# A nanobody at the surface of Cgi121

The target is the EKC/KEOPS complex subunit Cgi121 from Schizosaccharomyces pombe.

Target sequence: MILPLFPETQVHVFVYENVSNCAAIHEQLISQNPIYDYAFLDAATILYKKQVYSAIIRALEDRRDEQMKTKTIHSEVILSLSPKTEISSAFRQFSMTKKSKNIVVVKIDSKLTEEEEFERLDKLVEGNRVEFSDEELQKLIDFKVLKKNYKLDPSTLENPLASILSSIALRGYS

Starting nanobody, numbered sequentially rather than by an antibody scheme: QVQLVESGGGLVQAGGSLRLSCAASGRTFSDYTMAWFRRAPGKEREFVAAITWSGDSTWYTDSVKGRFTISRDHAKNTVSLQMNSLRPEDTAVYYCAAESYDFGTPSEYDYWGQGTRVTVSA

The two are predicted to dock like this:
């Protein structure tokens, strides 16, 4: 997929449920294995497609403007999901962990088609691919985690999207 | 597991004050919302007040705004409800609840206390 503001940047997003090897993937990420150069997100933290796209756009804007805080574009996506500027907090809250069961995987700057990228990713992830859609994401979300991560109150829980997107867009300006 | 124990209920005259306390045992409340609900005889439980454990945000039902104050004590792992200017319609069993996606709906809370009775006489 290509975002209108970044016409030369190809992005792919995949969703996996019932992942059995998150601990093994996590070890490879810690080891900085280049084969695992993706953003691995805990699906329990993601309710909307727009949440992921807004984080990707924010990360690409920060890269364009030479304002990135992390070493890679994929780690910058993880930071960009957070309403806070602290890197360790963002990774603790949104990154896949050894205990994760369902994941959202983002590839930025892909040179491959979606199906070619999927074939590579599917060799790394032991789980079931599902559609990247609000319908599927809503089955995998943990609302307690979402509420905690974005400090949602009763007035925003009926329509949390606007509050979440504002938190992503305004991070660092308050 | 988590246990919630309410205290501070009793009989009070209209215009009086009471302070309810909810003591939590366990470590699940450091990052989650806690709330007070109440149930008058023959009615459903209704939302009264909520506070994030961080203390950053509070919410109140309209009928108690300006009269009730929810607060927390990190050292004692408690949440309190200061109830001032009490009215007969505040008569209810008051319940402490913890962990919710929707502060206004009782079915979303994972943990509940047994309740403490507040009676406000005319």
């Amino acid at each position: 997929m290509i975002l209108p503001l970044f016409p030369e940047t190809q992005v792919h997003v995949f969703v996996y449920e019932n992942v059995s090897n998150c601990a093994a993937i996590h070890e490879q990420l810690i080891s900085q294995n280049p084969i695992y150069d993706y953003a691995f997100l805990d699906a329990a933290t993601i309710l909307y497609k727009k949440q992921v796209y807004s984080a990707i756009i924010r990360a690409l804007e920060d890269r364009r403007d030479e304002q990135m805080k992390t070493k890679t574009i994929h780690s910058e996506v993880i930071l960009s999901l957070s309403p806070k500027t602290e890197i360790s907090s963002a990774f603790r809250q949104f990154s896949m962990t050894k205990k994760s069961k369902n994941i959202v995987v983002v590839k930025i700057d892909s040179k491959l088609t979606e199906e070619e990228e999927f074939e590579r990713l599917d060799k790394l992830v032991e789980g079931n691919r599902v559609e990247f859609s609000d319908e599927e994401l809503q089955k995998l979300i943990d609302f307690k985690v979402l509420k905690k991560n974005y400090k949602l109150d009763p007035s925003t829980l009926e329509n949390p999207l606007a509050s979440i997107l504002s938190s992503i867009a305004l991070r660092g300006y308050s | 597991q988590v246990q919630l124990v309410e205290s501070g209920g009793g009989l009070v005259q209209a215009g009086g004050s009471l302070r309810l306390s909810c003591a939590a045992s366990g470590r699940t409340f450091s990052d989650y919302t806690m709330a007070w609900f109440r149930r008058a005889p023959g009615k459903e439980r209704e939302f009264v007040a909520a506070i994030t454990w961080s203390g950053d945000s509070t919410w109140y039902t309209d009928s108690v705004k300006g009269r009730f104050t929810i607060s927390r004590d990190h050292a004692k792992n408690t949440v309190s409800l200061q109830m001032n200017s009490l009215r007969p319609e505040d008569t209810a069993v008051y319940y402490c609840a913890a962990e919710s996606y929707d502060f206004g709906t009782p079915s979303e809370y994972d943990y509940w206390g047994q309740g403490t009775r507040v009676t406000v006489s005319a």

Every structure and binding effect here comes from computation, not from experiment.

## Around the CDR loops

The starting binder has no reliable pose on the target, so its W59 in CDR2 and T105 in CDR3 have no assignable contacts. Does predicted binding go down with W59F and T105S?

Result: No, it stays equally poor. The pose remains uncertain, and the starting design stays as the template, the running best from which each variant is made.

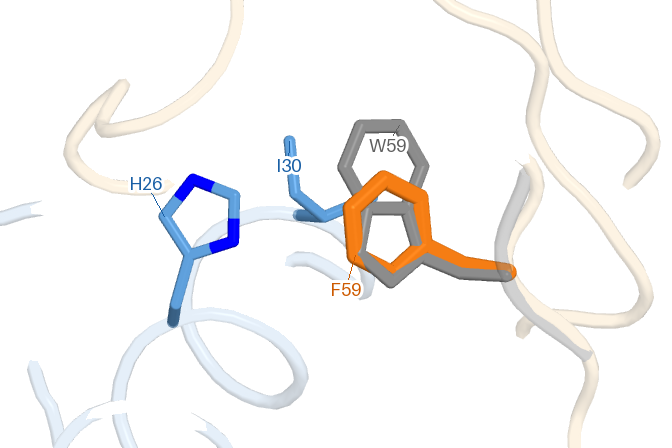
W59F near target H26 and I30, with the old binder laid onto the new pose (old side chain gray, new one orange, target residues blue). In every panel, a dashed line is a polar contact in that particular model; some don't hold up in repeat predictions, and the text doesn't count them.

Binder D31 in CDR1 and D56 in CDR2 also lack defined partners. Is the variant with D31Y and D56N predicted to be the better binder?

Result: No, it is predicted to be just as poor. Removing two negative charges does not settle the pose, and both substitutions are dropped.

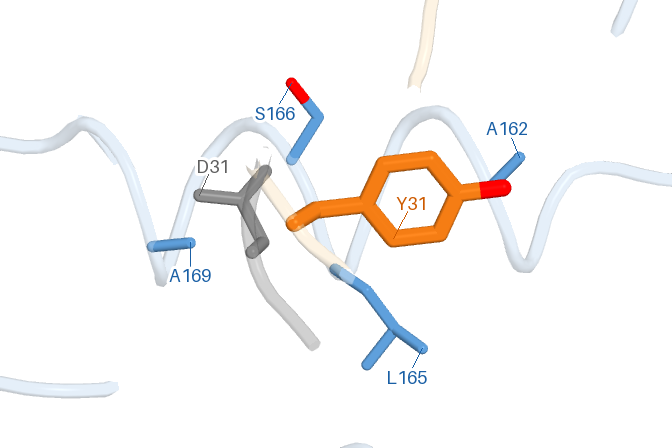
D31Y near target A162, L165, S166 and A169, with the old binder overlaid on the new pose.

W59F next comes with S107L, which replaces a small polar CDR3 residue with a hydrophobic one. Neither old residue has known contacts. What does the pair do to predicted binding?

Result: Nothing notable; it remains poor, with no dependable pose. The variant nevertheless becomes the template, carrying F59 and L107 forward.

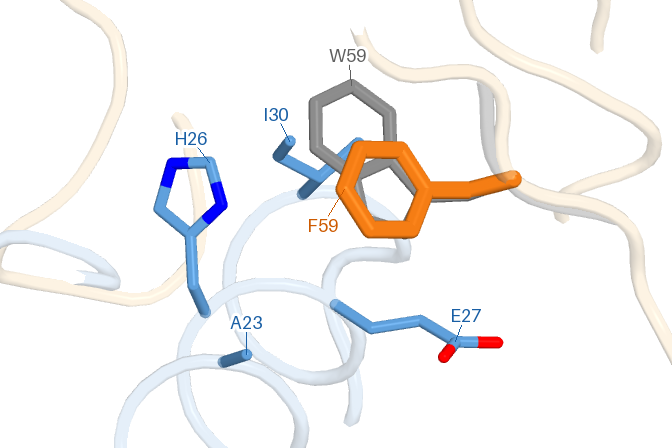
W59F near target A23, H26, E27 and I30, with the old binder overlaid on the new pose.

Binder E108, in CDR3, has no established partner. Weaker or stronger: the binder with the neutralizing substitution E108Q?

Result: Neither; predicted binding is about the same. The pose is still unresolved, and E108 stays.

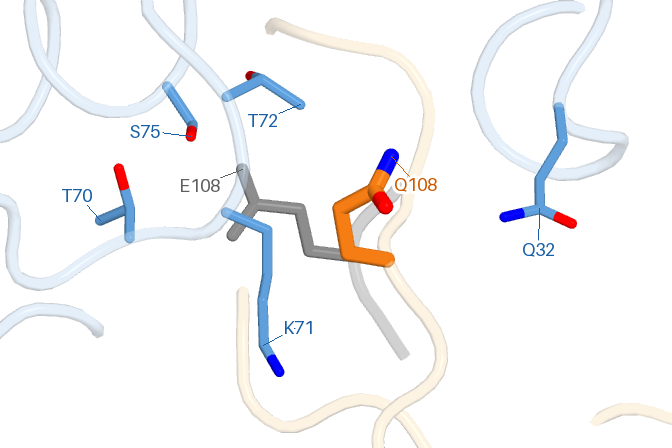
E108Q with target Q32, T70, K71, T72 and S75.

In CDR3, still without defined contacts, T105H adds a ring and L107S restores serine. Does predicted binding fall?

Result: No, it stays at the same poor level. There is no trustworthy pose to interpret, and the template is unchanged.

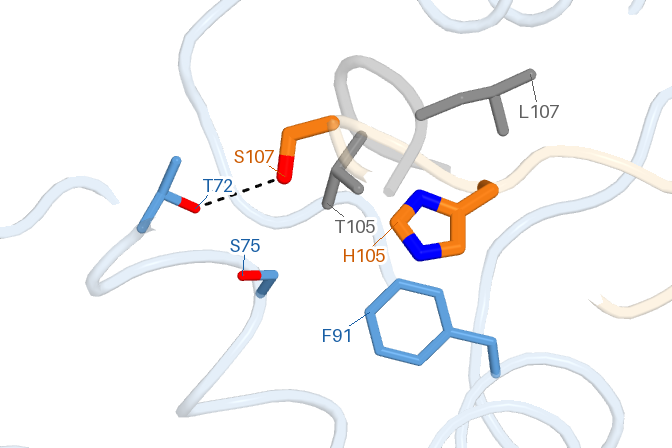
T105H and L107S near target T72, S75 and F91, with the old binder overlaid on the new pose.

Binder R27 in CDR1 and S54 in CDR2 cannot be placed against the target either. Is the more negatively charged variant with R27F and S54E predicted to bind better?

Result: No, the prediction is comparably poor. The pose stays uncertain, and neither substitution is kept.

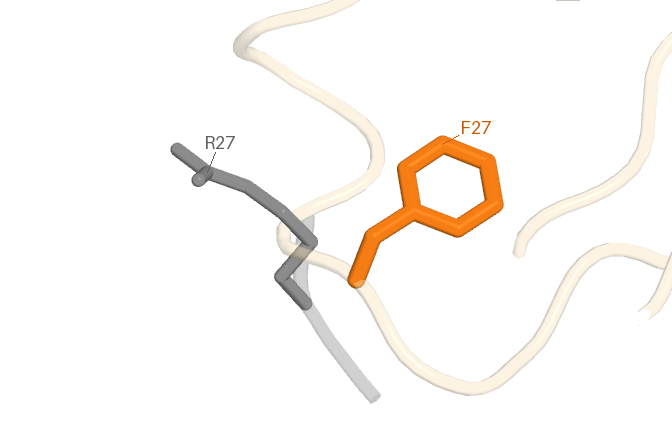
R27F, with no target residue close enough to draw.

## Position 53 and the patch around target I30

Binder W53 sits in CDR2, with no assignable contacts. What does W53Y, a move to a smaller, more polar aromatic, do to binding?

Result: It strengthens predicted binding, and the variant becomes the template. A pose emerges, with CDR3 against target L29, I30 and Q32. Y53 itself makes no steady contact, so its contacts do not explain the gain.

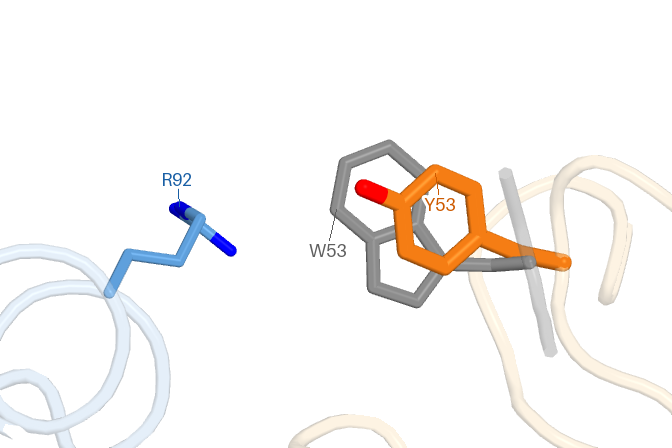
W53Y with target R92.

Binder A50 in CDR2 grazes target I30, while Y53 has no lasting partner. Binder L107 rests against I30 and makes backbone hydrogen bonds with target L29 and Q32. Weaker or stronger: the binder with A50Y, Y53W and L107S?

Result: Far weaker in the prediction, with no reliable pose, so the template stays. Tyrosine at 50 may crowd I30, but the variant also undoes the helpful W53Y, and the three effects cannot be separated.

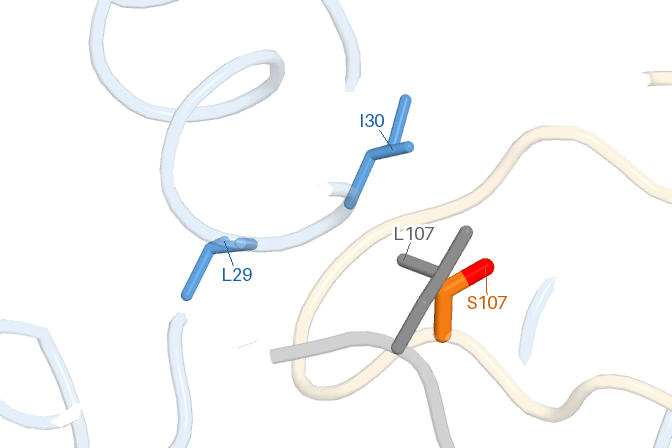
L107S with target L29 and I30.

In CDR3, S100 brushes target S88, and L107 lies along target L29, I30 and Q32. Binder Y109 hydrogen-bonds to the I30 backbone and leans on Q32. Does predicted binding go down with S100Q, L107W and Y109S?

Result: Yes, sharply. The pose becomes uncertain and the variant is discarded. Serine probably cannot span the contacts of Y109, and tryptophan may be too bulky at 107, though neither is tested alone.

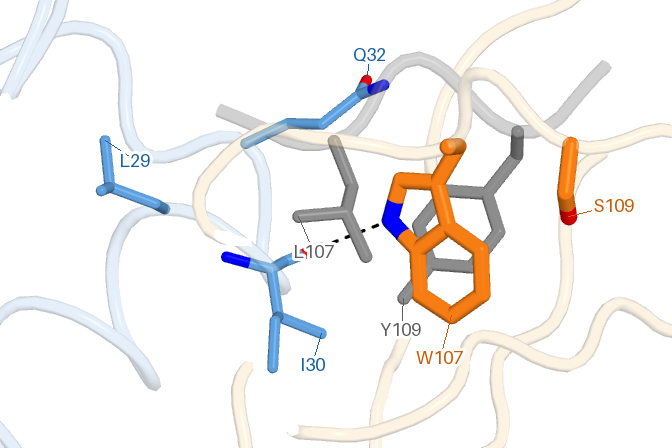
L107W and Y109S with target L29, I30 and Q32.

## CDR3 beside target L29 and Y36

Binder P106 nestles against target L29, Q32, Y36 and D37. Its neighbor L107 meets L29, I30 and Q32, while Y53 has no steady contact. Is the variant with Y53W, P106L and L107S predicted to be the better binder?

Result: Yes, predicted better, and it becomes the template. L106 and S107 keep their predecessors' partners, and W53 now lies against target R92. Elsewhere, binder S57 meets target K98, binder T105 meets target I78, and framework K65 forms a salt bridge with target E27. Binder F37 loses its contact with Q32.

Leucine may fit the partly hydrophobic L29 and Y36 patch better, or free a backbone that proline constrains. Serine can make the same backbone hydrogen bonds as leucine at 107. The same two reversions fare badly alongside A50Y, which points toward P106L without isolating it.

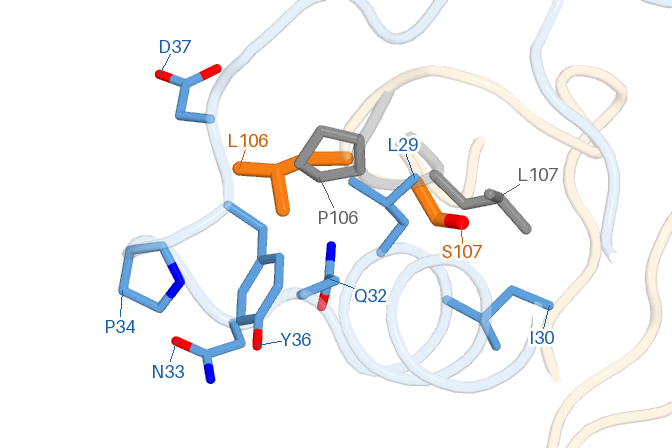
P106L and L107S with target L29, I30, Q32, Y36 and D37.

Binder L106 now covers that patch, and E108 lies against target K71 and T72. What do L106P and E108D do to binding?

Result: They greatly weaken predicted binding and leave no dependable pose, so the template holds. Proline may undo the fit of the loop, and the shorter aspartate may fall short of K71 and T72.

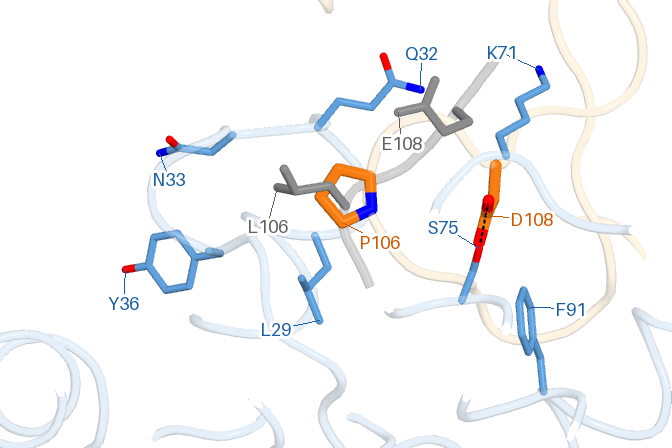
L106P and E108D with target L29, Q32, Y36, K71 and S75.

Next to L106 and its patch, binder S107 touches target I30 and hydrogen-bonds through its backbone to L29 and Q32. Weaker or stronger: the binder with L106P and S107G?

Result: Much weaker, as modelled, and the variant is set aside without a clear pose. Glycine could loosen the loop, but proline is again a suspect.

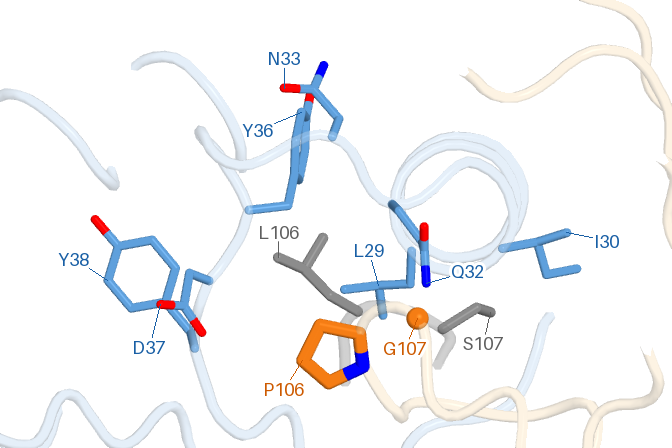
L106P and S107G with target L29, I30, Q32, Y36 and D37.

Binder D56 in CDR2 has no steady contact, whereas L106 touches target L29, Q32, Y36 and D37. Does predicted binding drop with D56G and L106P?

Result: Yes, steeply. No reliable pose remains, and the template is kept. Glycine might disturb CDR2, but L106P is common to three large losses, making it the likeliest cause.

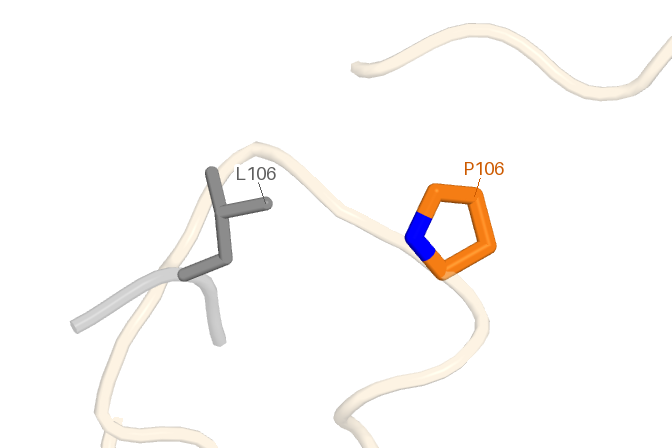
L106P, with the old binder overlaid on the new pose and no target residue close enough to draw.

## CDR3 beside target S95 and T97

Binder F103 sits against target H26, M96 and T97 and makes a backbone hydrogen bond to S95. Is the F103M variant predicted to be the better binder?

Result: No, predicted comparable, so F103 stays. Methionine keeps the S95 bond and the T97 contact, but not H26 or M96. Binder F37 regains target Q32, and binder Y101 reaches target S88 and R92. Meanwhile binder W53, S57 and F59 lose their packing against target R92, K98 and H26, respectively. These shifts may roughly cancel.

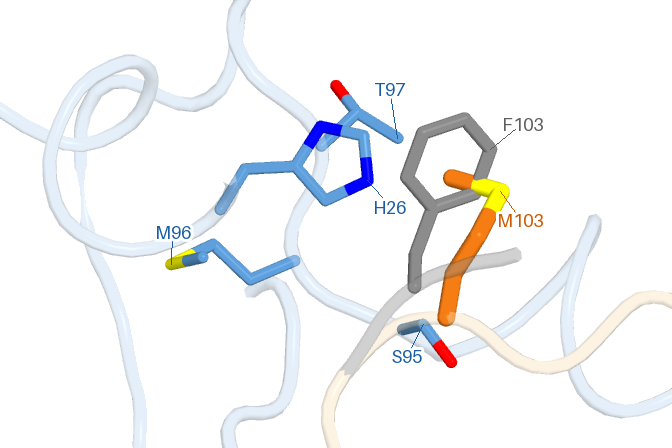
F103M with target H26, S95, M96 and T97.

## What Cgi121 wants from a binder

The best design overall is: QVQLVESGGGLVQAGGSLRLSCAASGRTFSDYTMAWFRRAPGKEREFVAAITWSGDSTFYTDSVKGRFTISRDHAKNTVSLQMNSLRPEDTAVYYCAAESYDFGTLSEYDYWGQGTRVTVSA

It differs from the start only by W59F and P106L. It is predicted to bind far better, although its modelled interface is still weak.

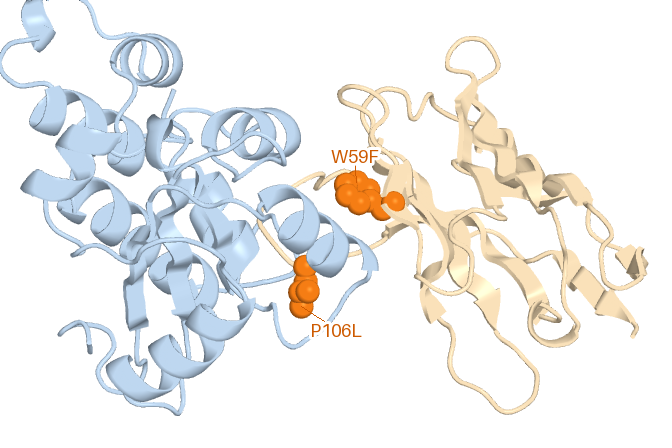
The final complex, with the target pale blue, the binder pale orange and side chains that differ from the start as orange spheres.

The predictions favor an interface carried mainly by CDR3. The clearest preference is leucine at 106, against target L29, Q32, Y36 and D37. Position 107 makes its backbone hydrogen bonds with either serine or leucine, and 103 accepts either hydrophobic residue tried, phenylalanine or methionine. Tyrosine at 109 appears worth keeping for its reach to target I30 and Q32.

Other modelled contacts are not tested individually. Binder F47, A50 and F59 surround target I30, and binder Y101 lies against target I87 and F91. Binder K65 and D110 supply opposite charges to target E27 and K71.

The predictions disfavor proline at 106 when W53 is present, although it is compatible with a pose alongside Y53 and L107. They also disfavor variants containing tyrosine at 50, tryptophan or glycine at 107, or shorter side chains at 108 or 109, with the caution that each comes with other substitutions.